The target is an ABM domain-containing protein.

Target sequence: MADVVVLLEVTLLDGQKDGFLAKAEQIQFHLAHVPGFVRAERFQSVSEPNKVLSLSVWKDNESVKAFLTSQEHRKAQRESMEGVFSDYRITVASADRVFSPHEHH

Starting minibinder sequence: SPADENASEMAARMRLLSRLQIDVVARKLDDDRVGIDQALLRNGEVISRRSSVVPTNGAPVRSILDELLLALAAAFNQNGFGVGDDDVRFRALD

Co-folded model of the target and the binder:
């Protein structure tokens, strides 16, 4: 079964990018232990300094659902999205093939 | 006391009114295409809109909507935003 790839592009408001990236890094430590999580990373746009791409890879949609269920008790403690970003785009894809110089697939 | 109760209610309302929400409407355009309208709201006011057309690839509209909502929730939660059922509202129109 092909891995699920989720791409989130966000356009941050001026001055919000560093805080966004720092918070995302804090969450990253928790993701390593979620069953079915494969990897995640964030990238900065070269041409749009306030735009960030968040990449995540999961084994299947059930793994994504399990992550959300495990996070239900934390949503009341998370910060508001107010004043952080002004736009987003999301793409969901299936990874037909993954080629890597390391054999961890 | 009524004053204490009113202050607590106001604080709760201010937290709800200060957060971002995503509204999604999915509608079948024909057997091969689904229209997706997404609105980003802050405190109930639309601050961004996006409309797109995606292929069905033989899937029902509700299934496509469910996949989108799952992906949205996961993507934002892994970046530190508490996005749950109350933060994303959706409708599927056939």
């Amino acid at each position: 079964m092909a891995d699920v790839v989720v791409l989130l592009e966000v356009t941050l408001l001026d001055g919000q990018k560093d805080g966004f990236l720092a918070k995302a890094e804090q969450i990253q430590f928790h993701l390593a232990h979620v069953p079915g999580f494969v990897r995640a990373e964030r990238f900065q746009s070269v041409s749009e300094p306030n735009k960030v791409l968040s990449l995540s890879v999961w084994k299947d949609n059930e793994s994504v659902k399990a992550f959300l269920t495990s996070q239900e008790h934390r949503k009341a403690q998370r910060e508001s999205m107010e004043g952080v970003f002004s736009d987003y785009r999301i793409t969901v894809a299936s990874a037909d093939r993954v080629f890597s110089p390391h054999e961890h697939h | 006391s009524p004053a204490d109760e009113n202050a607590s209610e106001m604080a709760a309302r201010m937290r709800l009114l200060s957060r971002l929400q995503i509204d999604v409407v999915a509608r079948k355009l024909d057997d091969d295409r689904v229209g997706i309208d997404q609105a980003l709201l802050r405190n109930g006011e639309v601050i961004s809109r996006r409309s797109s057309v995606v292929p069905t690839n033989g899937a029902p509209v509700r299934s496509i909507l469910d996949e989108l909502l799952l992906a949205l929730a996961a993507a934002f939660n892994q970046n530190g935003f508490g996005v749950g059922d109350d933060d994303v509202r959706f409708r599927a129109l056939d």

All structures and binding outcomes described here come from computation, not from measurement.

We begin with two substitutions in the binder's loops, S18R and G84Y. Ser18 makes a backbone hydrogen bond to the target's Ser80, and Gly84 only grazes the target's Lys75. The pair is computed to be neutral, so the starting design remains our template, the best design so far. Arg18 just brushes target Glu82, while Tyr84 rests on target Lys75 and Arg78 and hydrogen-bonds to Arg78 and the Gln71 backbone. A gain may offset a loss, or neither may matter much.

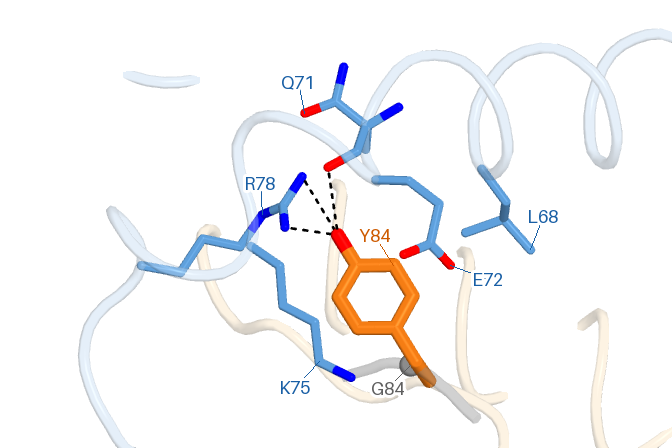
G84Y, with the old residue in gray, the new one in orange and target residues, including Gln71, Lys75 and Arg78, in blue. Here and below, any dashes link polar atoms that lie close in one sampled model; a bond that most other predictions lack is treated as absent in the text.

Next comes Q78M, in the binder's second helix, where Gln78 hydrogen-bonds to the target's Ser56 and lies against its Phe67. This substitution is predicted to stabilize the complex greatly, and the variant becomes the template. Met78 touches both of those residues and adds a backbone hydrogen bond to target Arg42. The site probably suits a flexible, nonpolar side chain better than an amide, which is costly to take out of water.

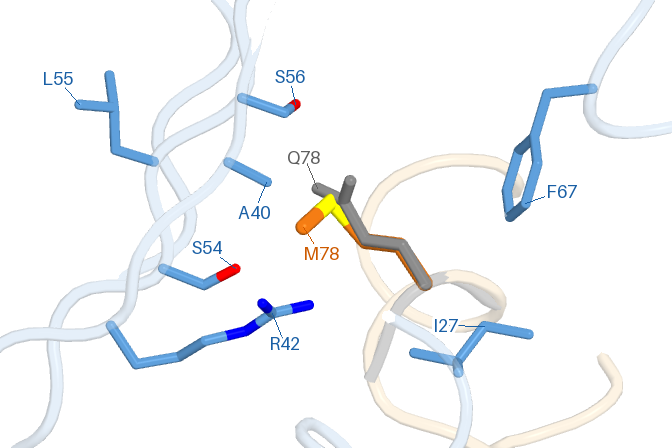
Q78M among target residues including Arg42, Ser56 and Phe67.

In this template, the binder's Ser18 shares a backbone hydrogen bond with target Gly83. What does S18P do? Predicted stability hardly moves, and the template stays. Proline, which has no backbone NH to donate, loses that bond and only skims target Glu82, suggesting that the bond contributes little.

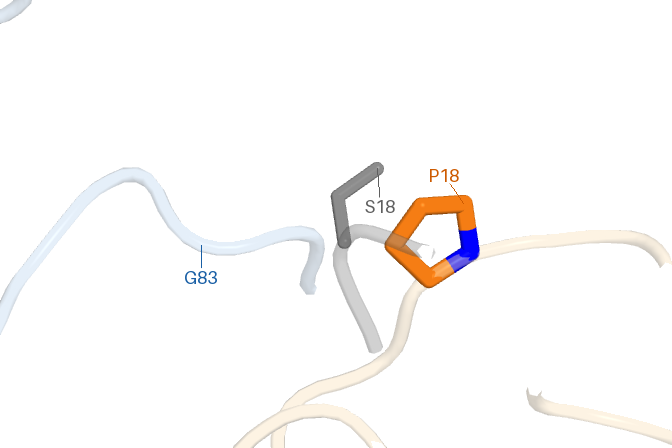
S18P beside the target's Gly83.

Back in the second helix, N79R replaces an asparagine that touches the target's Phe20 and hydrogen-bonds to its Arg42 and Ser54. The substitution is computed to be strongly unfavorable. Arg79 contacts those residues and target Ala24, but the hydrogen bonds are gone, as is the one from binder Met78 to Arg42. Losing them while placing a positive charge beside Arg42 is the likely cost.

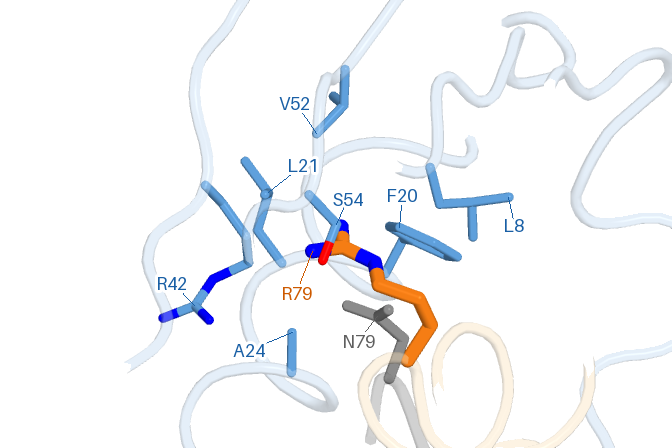
N79R with the target's Phe20, Ala24, Arg42 and Ser54.

On the same helix, A74S adds a hydroxyl to an alanine in faint contact with the target's Val64, Phe67 and Leu68. It is predicted to destabilize the complex severely. Ser74 sits against Leu68, and farther away, binder Ser18 and Leu20 lose touch with target Gly83. A hydroxyl may be poorly satisfied among these hydrophobic neighbors, though the contacts do not fully explain so large an effect.

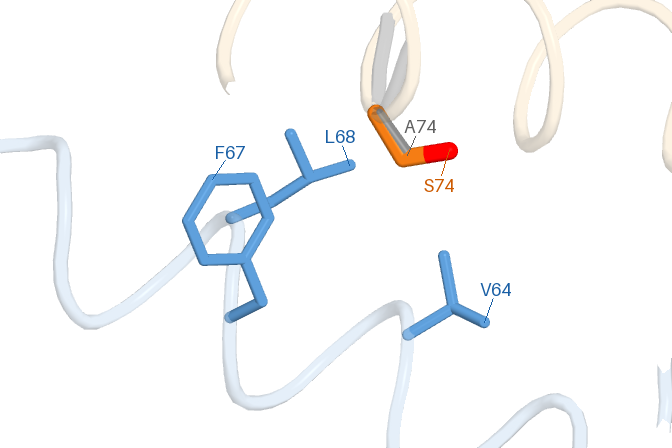
A74S facing the target's Val64, Phe67 and Leu68.

Now take A74F, at that same lightly touching alanine, together with G82N, at a loop glycine that shares a backbone hydrogen bond with target Glu79. The combination is computed to be highly unfavorable. Asn82 keeps the bond, and Phe74 reaches the target's Val6, Trp58, Val64, Phe67 and Leu68. More contact need not mean a better fit: the ring may crowd the helix, although we cannot separate the two substitutions.

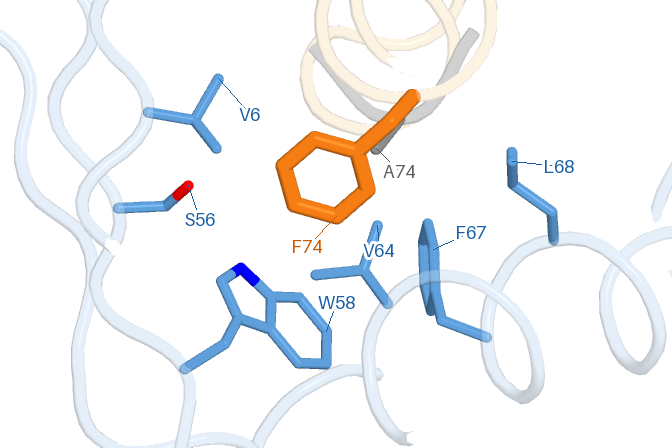
A74F amid the target's Val6, Trp58, Val64, Phe67 and Leu68.

The binder's Leu72, also in the second helix, nestles against the target's Tyr88 and Ile90. With L72K, the complex is predicted to be greatly destabilized. No reliable bound arrangement emerges, so there are no new contacts to inspect. Burying a charge against that largely nonpolar strand surface is a plausible cause.

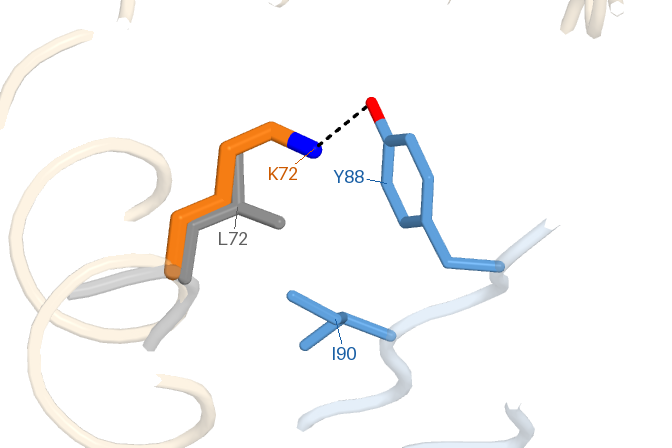
L72K with the target's Tyr88 and Ile90.

The next variant combines L17G and L70I. Leu17, in the binder's first strand, has no consistent target contact, while Leu70, in the second helix, touches the target's Asn61, Val64 and Lys65. Together the substitutions are computed to be favorable, and both join Met78 in the template. Ile70 meets target Lys65 and Leu68, Gly17 grazes target Ser80 and Glu82, and binder Leu16 now rests on target Met81. Glycine may let the strand settle closer, but either substitution could be responsible.

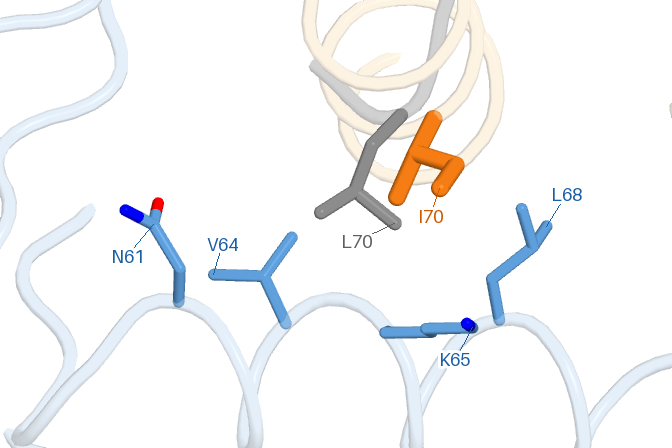
L70I near the target's Asn61, Val64, Lys65 and Leu68.

L72Q and A73L alter adjacent helix positions, where Leu72 contacts the target's Tyr88 and Ile90, and Ala73 its Leu68. This pair is predicted to destabilize the complex. Gln72 retains only Ile90, and Leu73 still touches Leu68, which binder Ile70 now loses. A polar residue at position 72 may again be the trouble, though the bulkier Leu73 could contribute.

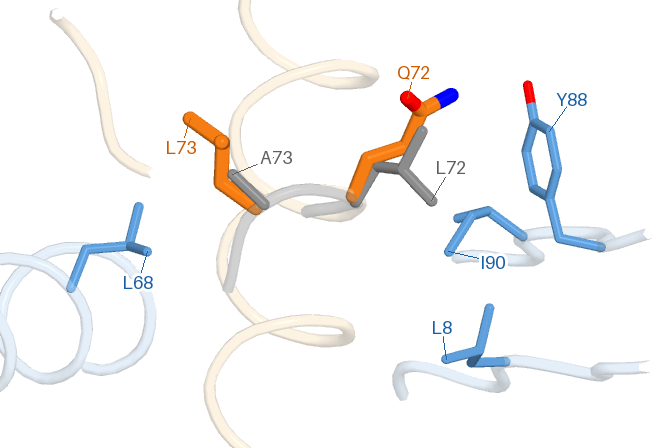
L72Q and A73L with the target's Leu8, Leu68, Tyr88 and Ile90.

Consider Q38A with L72I. Gln38, in the binder's third strand, both leans on and hydrogen-bonds to target Tyr88, the ring that binder Leu72 also touches. The computed effect is very unfavorable. Ala38 scarcely reaches Tyr88, and Ile72 contacts only target Ile90. Both positions withdraw from the tyrosine, which probably explains the result without telling us which matters more.

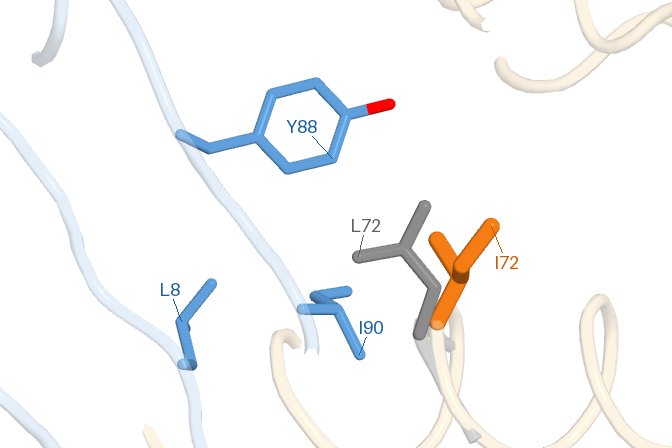
L72I beside the target's Leu8, Tyr88 and Ile90.

Q38M changes only that glutamine, the hydrogen-bonding partner of target Tyr88. It is computed to be unfavorable. Met38 still lies against the ring but makes no hydrogen bond, and binder Leu16 slips off target Met81. Compare position 78, where the same exchange is predicted to help: here the amide seems to earn its place by pairing with the tyrosine.

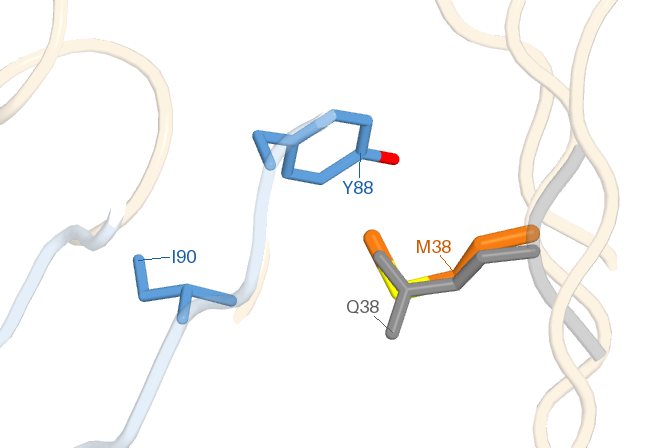
Q38M next to the target's Tyr88 and Ile90.

We return to the loop after the second helix with G82F. In the current template, Gly82 makes only glancing contact with the target's Lys75 and Arg78. Phenylalanine is predicted to stabilize the complex and is carried into the template. It lies against target Gln71, Glu72, Arg74, Lys75 and Arg78. These residues have polar or charged tips, but their hydrocarbon stems likely offer a good surface for a ring.

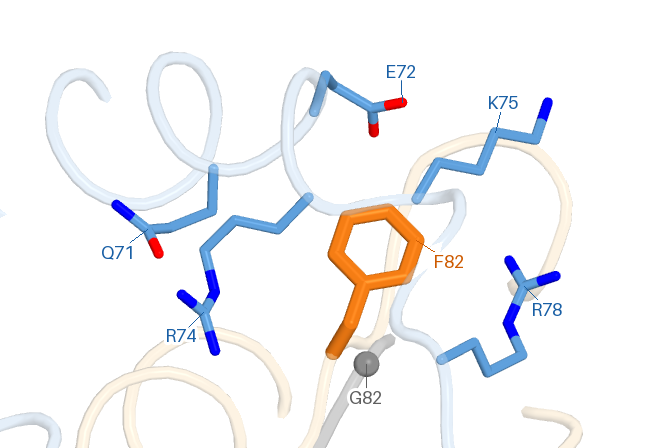
G82F among the target's Gln71, Glu72, Arg74, Lys75 and Arg78.

G17M puts a side chain back in the first strand, where Gly17 lightly brushes the target's Ser80 and Glu82. A large destabilization is predicted. Met17 finds no lasting partner, and its neighbor Leu16 loses a backbone hydrogen bond with target Met81, along with its packing on target Met81 and Phe85. Since leucine at position 17 also lacks steady contact, glycine's value probably lies in the backbone shape it permits.

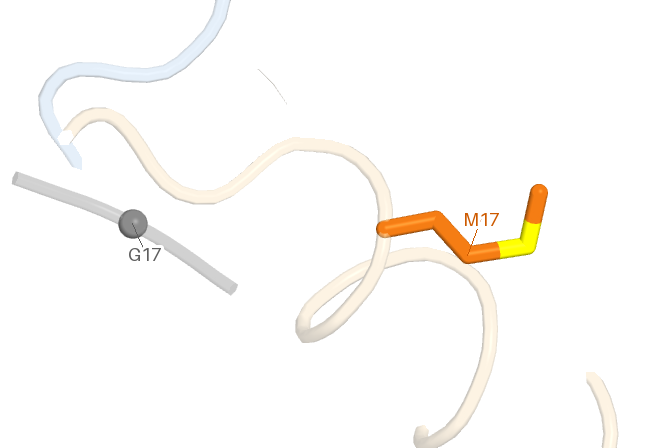
G17M, with the old binder laid onto the new pose and no target residue close enough to draw.

In the binder's second strand, I22E replaces an isoleucine that rests on target Tyr88. This variant is computed to be strongly unfavorable, and its bound structure is too uncertain to interpret. As with lysine at position 72, the likely problem is a charge within the nonpolar packing around that tyrosine.

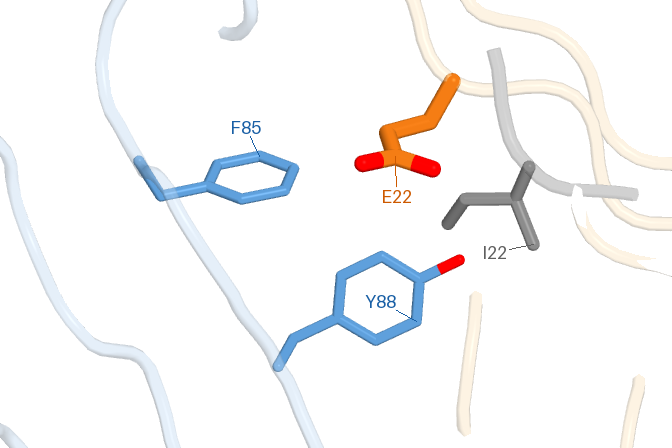
I22E with the target's Phe85 and Tyr88.

R19K exchanges one positive residue for another in a binder loop, where Arg19 makes a backbone hydrogen bond to target Glu82. The complex is predicted to be about as stable as before, so the template keeps arginine. Lys19 preserves the bond and also lies against Glu82. A bond made by the backbone presumably works with either side chain.

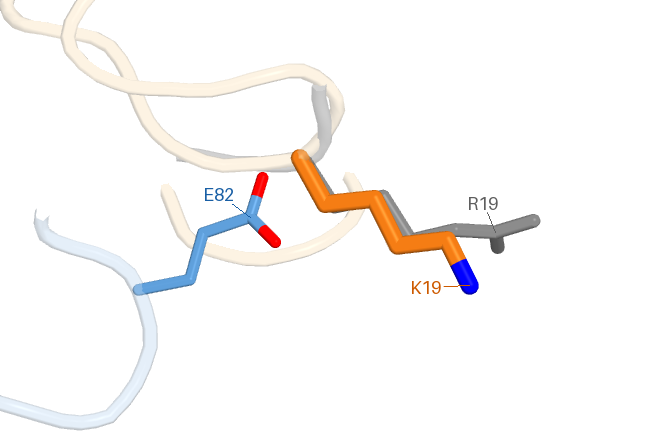
R19K beside the target's Glu82.

F82Y adds a hydroxyl to the binder's ring that contacts target Gln71, Glu72, Arg74, Lys75 and Arg78. It is computed to be neutral, and phenylalanine stays. Tyr82 touches the same residues, while hydrogen bonds elsewhere are both gained and lost. The ring itself seems to be what counts.

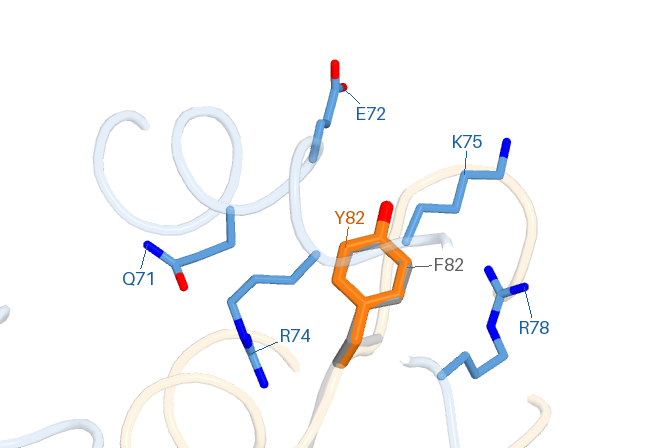
F82Y against the target's Gln71, Glu72, Arg74, Lys75 and Arg78.

L40H and R50Y lie in the binder's third and fourth strands. Leu40 touches the target's Phe85 and Ser86. Arg50 forms a salt bridge with target Asp87 and a hydrogen bond to the Tyr88 backbone, while lying close to the target's positive Arg89. The pair is predicted to destabilize the complex greatly. His40 shifts to Tyr88 and hydrogen-bonds to it, Tyr50 hardly reaches that residue, and binder Leu16 loses its backbone bond with target Met81. The missing salt bridge and lost leucine packing are both plausible causes.

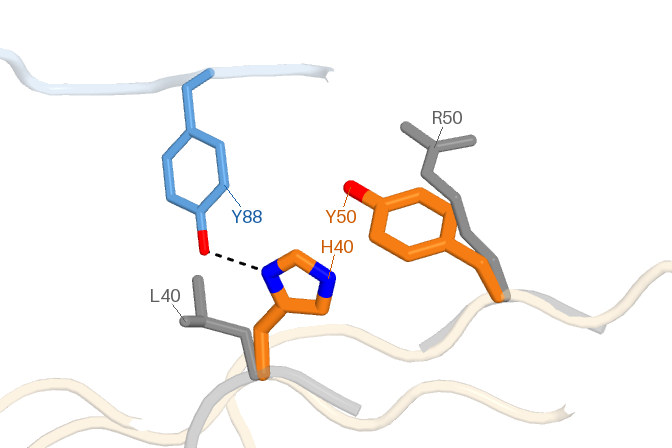
R50Y and L40H near the target's Tyr88, with the old binder laid onto the new pose.

The best design overall therefore carries L17G, L70I, Q78M and G82F, and is computed to be far more favorable than the starting design.

Final sequence: SPADENASEMAARMRLGSRLQIDVVARKLDDDRVGIDQALLRNGEVISRRSSVVPTNGAPVRSILDELLIALAAAFNMNGFFVGDDDVRFRALD

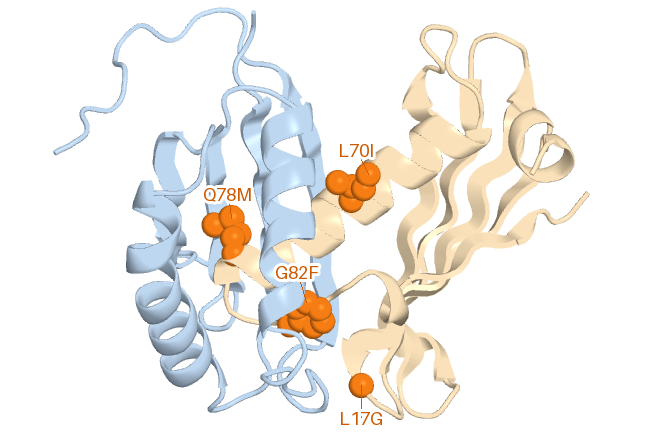
The final complex, with the target in pale blue, the binder in pale orange and side chains that differ from the start as orange spheres.

So what does this target want? The predictions favor a largely hydrophobic face on the binder's second helix. That means methionine at 78 against the target's Leu31, Ser56 and Phe67, leucine at 72 against its Tyr88 and Ile90, and a small alanine at 74. In the following loop, they favor phenylalanine or tyrosine at 82. The binder's Phe76 and Phe81 also contact the target around Met81, though no variant tests them.

Polar residues are favored where they have partners: binder Asn79 with target Arg42 and Ser54, and binder Gln38 with target Tyr88. Evidence from a paired substitution also supports keeping binder Arg50 by target Asp87 and binder Leu40 on target Phe85. Binder position 22 is best left nonpolar, and glycine at 17 appears to let Leu16 reach the target.

The predictions argue against charge at binder positions 22 and 72, a positive side chain beside the target's Arg42, a long side chain at 17, and a hydroxyl, or possibly a bulky ring, at 74.